Fitting a nanobody to a BP74 N-terminal domain-containing protein

This site on a BP74 N-terminal domain-containing protein poses a mixed chemical problem. It consists mostly of loops, where acidic side chains and polar backbone lie among aromatic rings. A binder must cover the nonpolar surfaces while replacing the hydrogen bonds that polar groups make with water.

Target sequence: MATPTRFAFTQPSSPGTEFIIELTDENTIAHARRILSGEEKNEIHVHGRIIKRTQPYNPRFSFHLDPATIRFFEIAIEVCDANMVYVEDHLDEAGGAFLPGGHWCPWDSKLTREVT

Starting nanobody: QVQLVETGGGLVQPGGSLRLSCTASGFPFISFSMTWYRQAPGKQRELVAVISGGGDIINYTDSVRGRFTISRDNTKNMVYLQMNSLKPEDTAVYYCNVGAFSSWGQGTQVTVSS

The predicted pose of the binder on its target:
Amino acid sequence: MATPTRFAFTQPSSPGTEFIIELTDENTIAHARRILSGEEKNEIHVHGRIIKRTQPYNPRFSFHLDPATIRFFEIAIEVCDANMVYVEDHLDEAGGAFLPGGHWCPWDSKLTREVT
Amino acid sequence: QVQLVETGGGLVQPGGSLRLSCTASGFPFISFSMTWYRQAPGKQRELVAVISGGGDIINYTDSVRGRFTISRDNTKNMVYLQMNSLKPEDTAVYYCNVGAFSSWGQGTQVTVSS
Repeated sequence: MATPTRFAFTQPSSPGTEFIIELTDENTIAHARRILSGEEKNEIHVHGRIIKRTQPYNPRFSFHLDPATIRFFEIAIEVCDANMVYVEDHLDEAGGAFLPGGHWCPWDSKLTREVT
Repeated sequence: QVQLVETGGGLVQPGGSLRLSCTASGFPFISFSMTWYRQAPGKQRELVAVISGGGDIINYTDSVRGRFTISRDNTKNMVYLQMNSLKPEDTAVYYCNVGAFSSWGQGTQVTVSS
């Protein structure tokens, strides 16, 4: 298990807002770094399962992504794309018809930086 | 309530073209990706094309790349699928879907045969 490492992503549909994720798997951390360096150009969008509780590293939101579930994707066939502000505003609805299973895969997500 | 209405299907000869339309309501359209799926008889529903809310991310399944074009009009809450060089294997019911919700419309039938 790697040292927990944090990354920020943004969405063009929510300009000026960063969402912070924490990664604990060595392979996933390396994948995130390849996205930031430009070596990975295909599997670049964030997917994870919502936990409806604030984490200190992601203080702008009432939820975070379960670090154990975070992966990167190119194309998702599941019902999971939503804007981060919409998720925050409708968080109680997540896990029903909206974001079934609590899975969230913002298609326009772009990693921007590793958090130091 | 999310509503999705697909139109524009029909019978067409191989090599022909069709343009599918989807009217979406009940959600803030620009905030969500829109996807076209298709389902042939006896097969699982498969992804065809996807477009992000802003229109800047577009992708296609390999079997339609170069032949189909997805687009959206955020002022009319419409998504489109332009289908060119149609083949018999494109025969299916086509559905549009919004990426965050598990709601489906009736779909529109596309039949490609001589």

All structures here are computed, and each reported effect rests on an assessment of the predicted interface, not on a measurement. Numbering is sequential along each chain. Each step edits the current lead, initially the starting nanobody.

Consider p.Ala100Arg in CDR3, where alanine touches target Phe98 and forms backbone hydrogen bonds with target Asp81 and Leu99. Predicted affinity is lowered, and alanine stays. No reliable binding arrangement emerges, perhaps because arginine cannot fit where the backbones approach so closely.

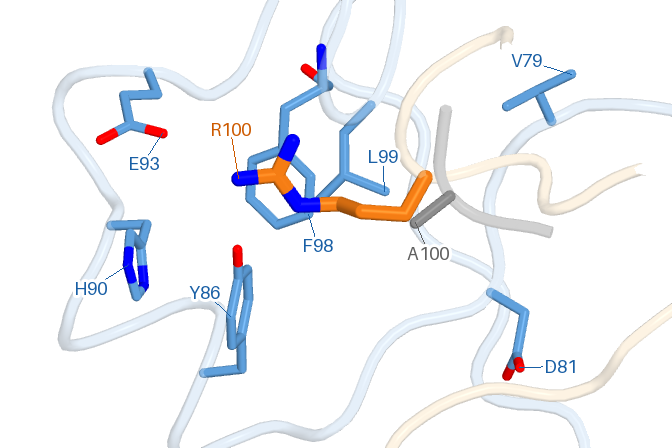
The p.Ala100Arg variant is laid onto the earlier pose, with the old side chain gray, the new one orange and target residues, including Asp81, Phe98 and Leu99, blue. Here and below, any dashes link polar atoms that lie close in one sampled model; a bond that most other predictions lack is treated as absent in the text.

The CDR3 edit p.Phe101Leu replaces a ring resting against target Tyr86 and Phe98. So edited, the nanobody is expected to bind less strongly, and the lead stands. The variant's placement is uncertain; leucine is hydrophobic but may lack the breadth to span both rings.

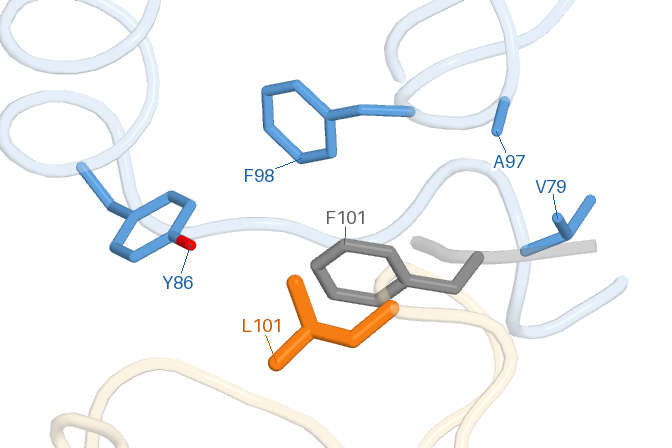
The edit p.Phe101Leu is shown with target Tyr86 and Phe98.

With p.Ala100Leu, a branched chain replaces the methyl group beside target Phe98. The modelled binder holds less firmly, and the edit is dropped. As with arginine, no settled complex appears, which points to size more than charge.

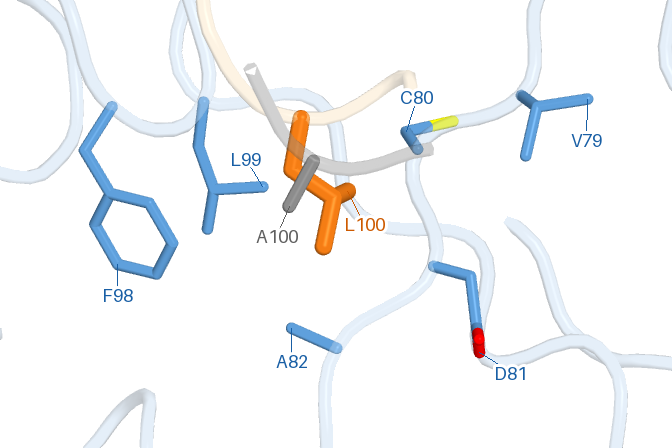
The edit p.Ala100Leu is shown with target Asp81, Phe98 and Leu99.

The edit p.Phe101Gln puts a polar amide in place of the ring touching target Tyr86 and Phe98. This variant is a weaker predicted binder, so phenylalanine remains. Again the complex is poorly defined, and both edits at this position suggest a need for aromatic packing.

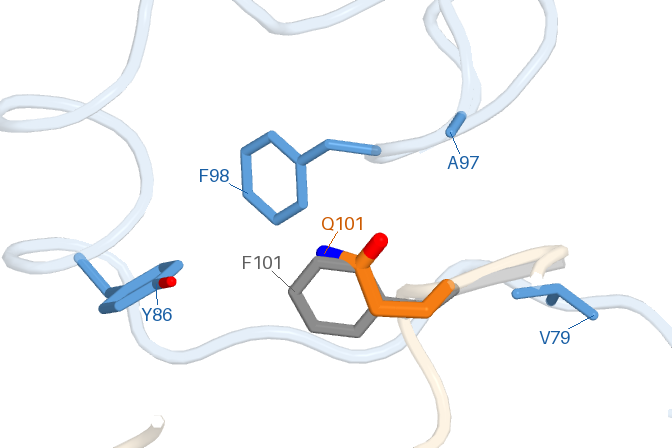
The edit p.Phe101Gln is shown with target Tyr86 and Phe98.

In CDR2, p.Ile57Leu reshapes a side chain lying against target Trp107 and Asp108. When it is modelled, the complex is stabilized, and the variant becomes the current lead. Leucine still meets Trp107. No added contact explains the gain, though branching farther from the backbone may ease the fit.

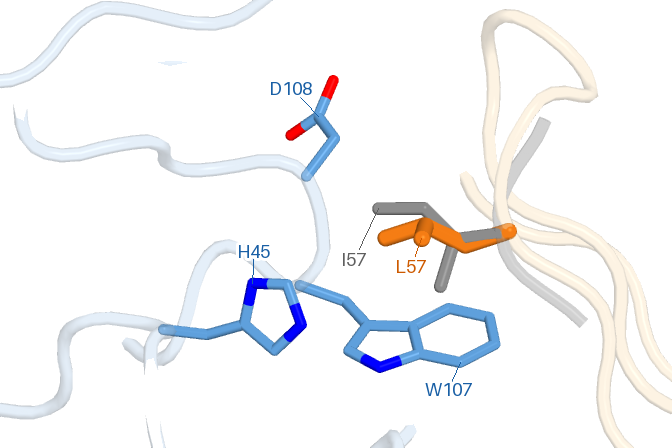
The edit p.Ile57Leu is shown with target His45, Trp107 and Asp108.

The edit p.Ser102Arg lengthens a CDR3 residue that has no consistent target contact in the current lead. The prediction flags a large affinity gain, and arginine is carried forward. It lies along target Val79 and Ala97 and hydrogen bonds to the Ala97 backbone, probably anchoring the loop. Elsewhere, binder Asp56 now touches target Pro12 and approaches the similarly charged target Asp108.

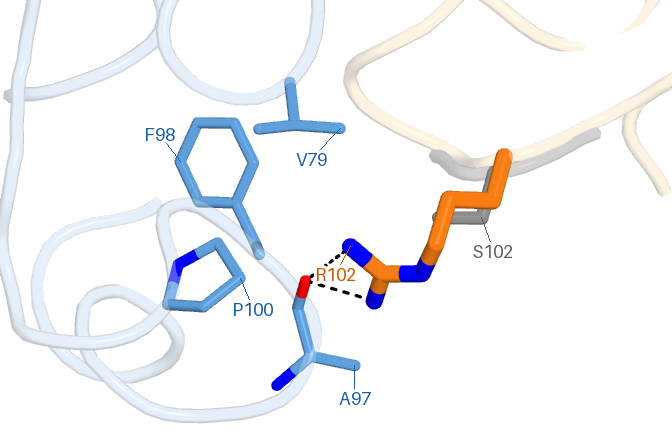
The edit p.Ser102Arg is shown with target Val79, Ala97 and Phe98.

Consider p.Arg102Phe, which replaces that partner of target Val79 and Ala97. Predicted affinity is greatly lowered, and arginine stays. Phenylalanine touches Ala97 and bonds to it through the backbone, but misses Val79. Binder Gly99 and Ala100 gain contacts while Asp56 and Leu57 lose some, suggesting that the rigid ring shifts the whole nanobody.

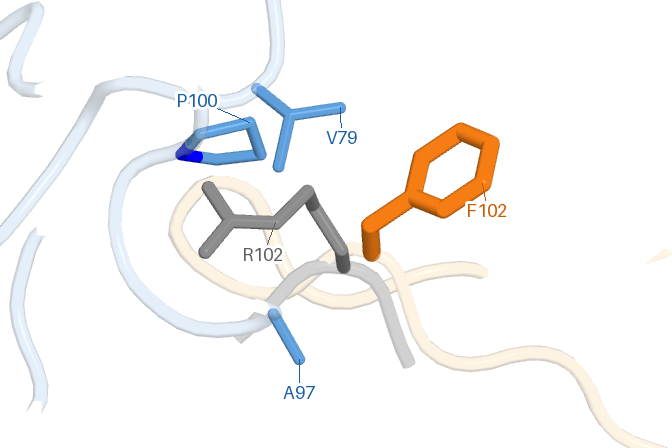
The edit p.Arg102Phe is shown with target Val79, Ala97 and Pro100, with the old binder laid onto the new pose.

In CDR1, p.Ser31Thr adds a methyl group to a residue that touches target Asn83 and shares a backbone hydrogen bond with it. So edited, the nanobody is expected to bind much less strongly, and the lead stands. Threonine still touches Asn83, but the bond disappears, as does the contact of binder Asp56 with target Pro12. Branching next to the backbone may push the chains apart.

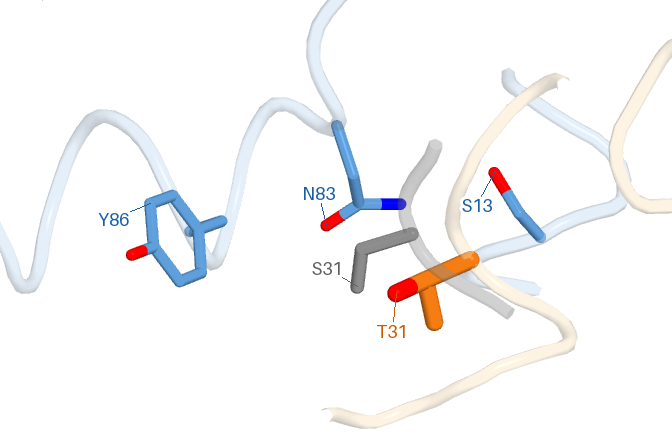
The edit p.Ser31Thr is shown with target Ser13, Asn83 and Tyr86.

With p.Ser52Phe, a large ring replaces a small CDR2 side chain resting on target Trp107. The modelled binder holds far less firmly, and serine is kept. No dependable placement is found, plausibly because there is too little room beside the tryptophan.

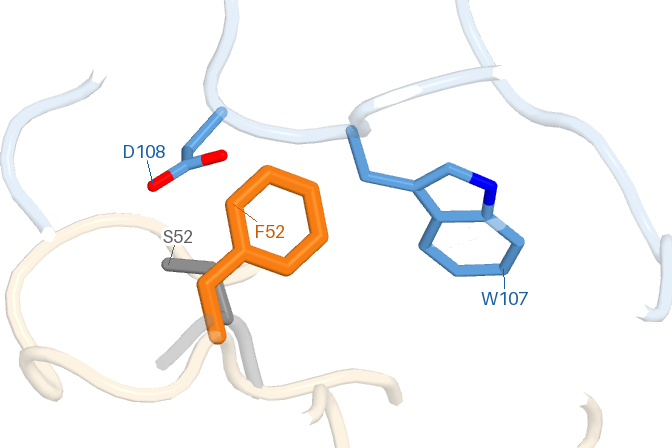
The edit p.Ser52Phe is shown with target Trp107 and Asp108.

The edit p.Gly99Trp adds bulk where CDR3 only grazes target Glu78 and Val79. This variant is a weaker predicted binder and is set aside. Tryptophan lies against target Ile77, Glu78 and Val79, so the contacts do not explain the loss; the loop may need glycine's flexibility.

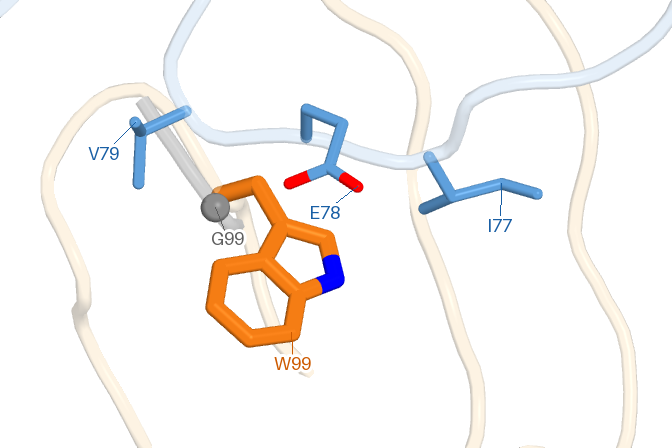
The edit p.Gly99Trp is shown with target Ile77, Glu78 and Val79.

The edit p.Ser31Val replaces the serine paired with target Asn83. When it is modelled, the complex is strongly destabilized, and the lead is unchanged. Like threonine, valine touches Asn83 but forfeits the backbone hydrogen bond. Their shared branched shape is a likelier cause than polarity.

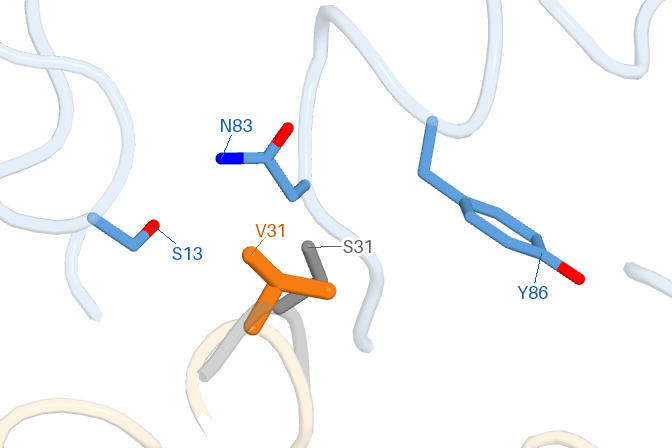
The edit p.Ser31Val is shown with target Ser13, Asn83 and Tyr86.

The edit p.Leu57Tyr enlarges a residue that touches target Trp107 and Asp108 in the current lead. The prediction flags a large affinity loss, so leucine stays. Tyrosine meets target His45 and Trp107 and hydrogen bonds to the backbone of target Glu74, while binder Tyr37 gains a bond to target Glu78. However, binder Ser52 trades Trp107 for Asp108, hinting that the ring unseats CDR2.

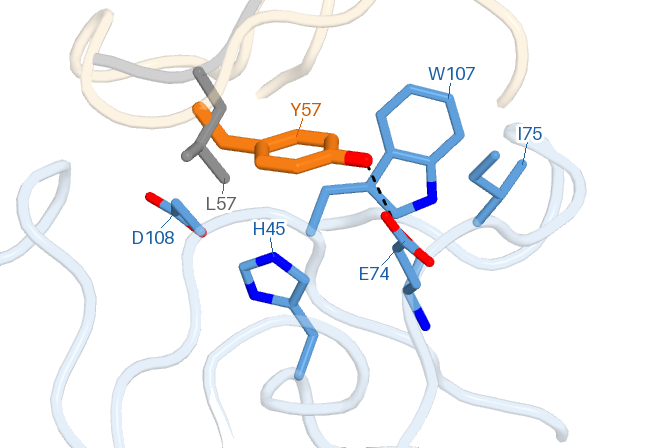
The edit p.Leu57Tyr is shown with target His45, Glu74, Trp107 and Asp108.

With p.Ala100Ile, the edit falls on an alanine that now only brushes target Glu78, Val79, Asp81, Ala97 and Phe98. The modelled binder holds less firmly, and alanine remains. Isoleucine presses against target Val79, Cys80 and Phe98, but binder Ser31 loses its backbone bond to target Asn83. The extra bulk may act as a wedge.

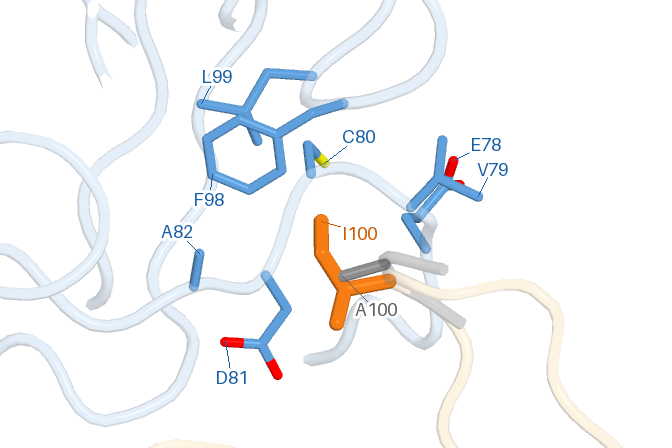
The edit p.Ala100Ile is shown with target Val79, Cys80 and Phe98.

The edit p.Ser31Ala removes the hydroxyl group from the residue beside target Asn83. This variant is a stronger predicted binder and becomes the current lead. Alanine preserves both the contact and the backbone bond with Asn83, and also reaches target Tyr86. A small, unbranched, nonpolar side chain seems to fit best.

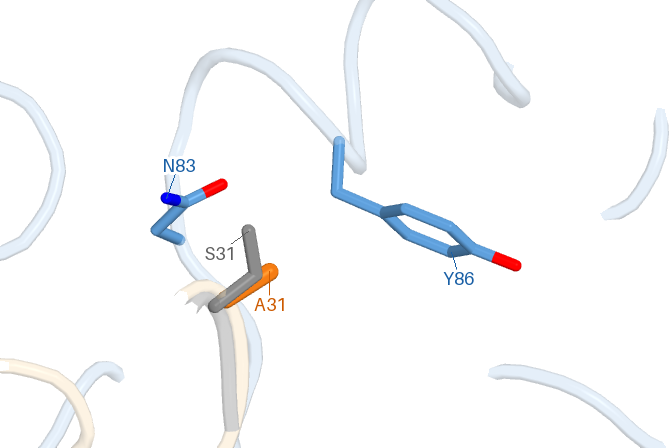
The edit p.Ser31Ala is shown with target Asn83 and Tyr86.

In CDR1, p.Phe32Tyr adds a hydroxyl group to a ring lying on target Ala82 and Tyr86. When it is modelled, the complex is strongly destabilized, and phenylalanine is kept. The binding arrangement becomes uncertain, perhaps because the hydroxyl finds neither room nor a polar partner.

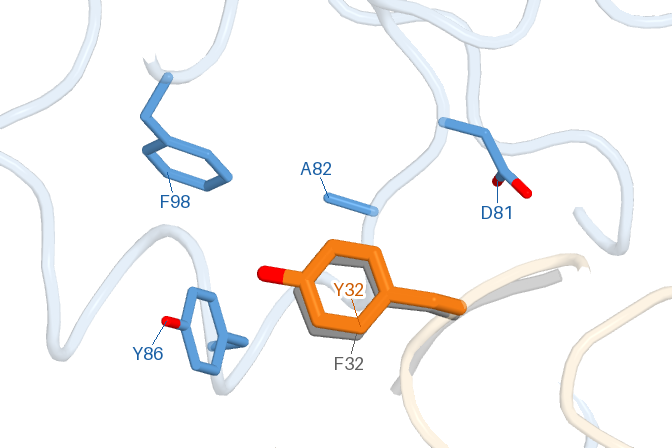
The edit p.Phe32Tyr is shown with target Asp81, Ala82, Tyr86 and Phe98.

The edit p.Gly99Lys places a positive charge where glycine skims target Glu78 and Val79. The prediction flags a large affinity loss, and glycine stays. Lysine touches Glu78 and hydrogen bonds to the backbone of target Ile77, but binder Ala31 leaves target Tyr86 and binder Ser33 loses its backbone bond to target Asp81. As with tryptophan, a side chain here may distort the fit.

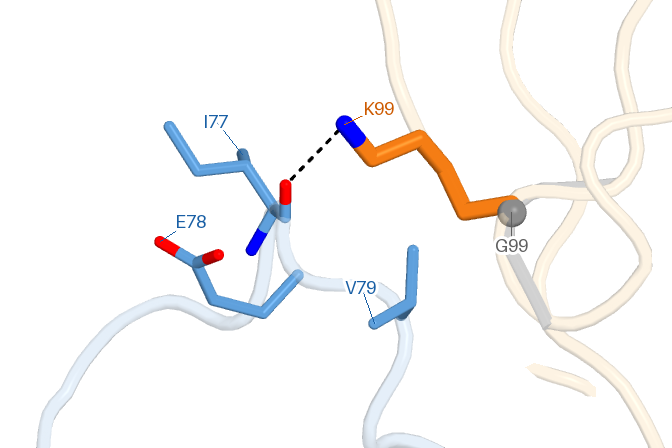
The edit p.Gly99Lys is shown with target Ile77, Glu78 and Val79.

Consider p.Phe29Ile in CDR1, where phenylalanine makes no lasting contact with the target. Predicted affinity is raised, and the edit is kept. Isoleucine makes no lasting contact either, so the cause is unclear; it may act indirectly through loop shape.

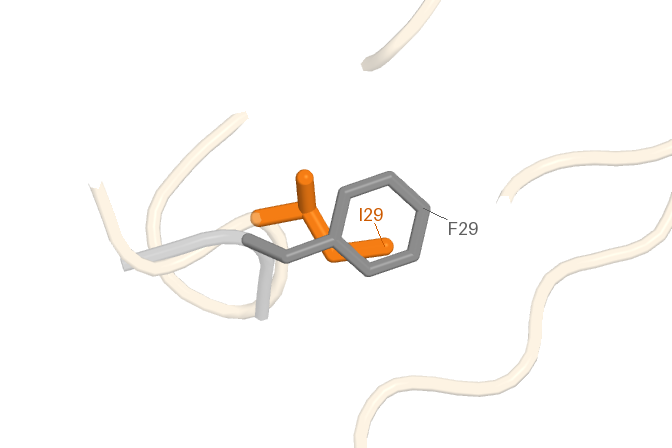
The edit p.Phe29Ile is shown, with no target residue near enough to draw.

The best design overall carries p.Phe29Ile, p.Ser31Ala, p.Ile57Leu and p.Ser102Arg. It is predicted to bind far better than the starting nanobody, with a confidently modelled interface.

Final nanobody: QVQLVETGGGLVQPGGSLRLSCTASGFPIIAFSMTWYRQAPGKQRELVAVISGGGDLINYTDSVRGRFTISRDNTKNMVYLQMNSLKPEDTAVYYCNVGAFRSWGQGTQVTVSS

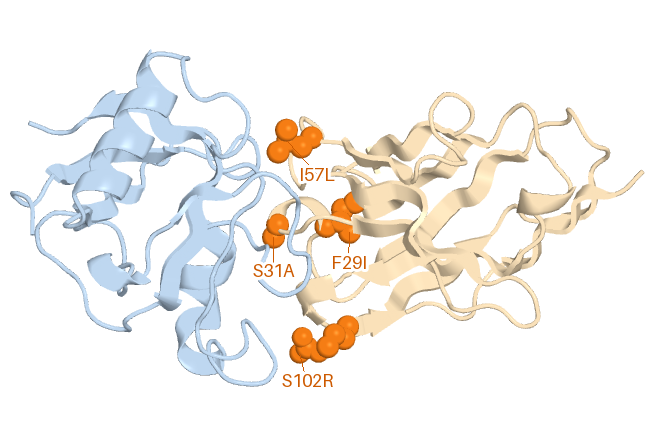
The final complex is shown with the target pale blue, the binder pale orange and the side chains that differ from the start as orange spheres.

The predictions favor a binder that covers two aromatic residues of the target. Target Tyr86 is met by binder Pro28, Ala31, Phe32 and Phe101, with phenylalanine preferred at both 32 and 101. Target Trp107 is met by binder Val50, a small Ser52 and an aliphatic Leu57. Hydrogen bonds complete the interface, running from binder Ala31 to target Asn83, from binder Ser33 to target Asp81, and from binder Tyr37 and Ala100 to target Glu78. At binder position 102, a long, flexible arginine that bonds to the backbone of target Ala97 is favored, and isoleucine at 29 appears to help indirectly.

The predictions disfavor bulk at binder positions 52, 99 and 100, branching at 31, a hydroxyl on the ring at 32, and the aromatic replacements tried at 57 and 102. At this site, added contacts seem to help only when the rest of the interface stays seated.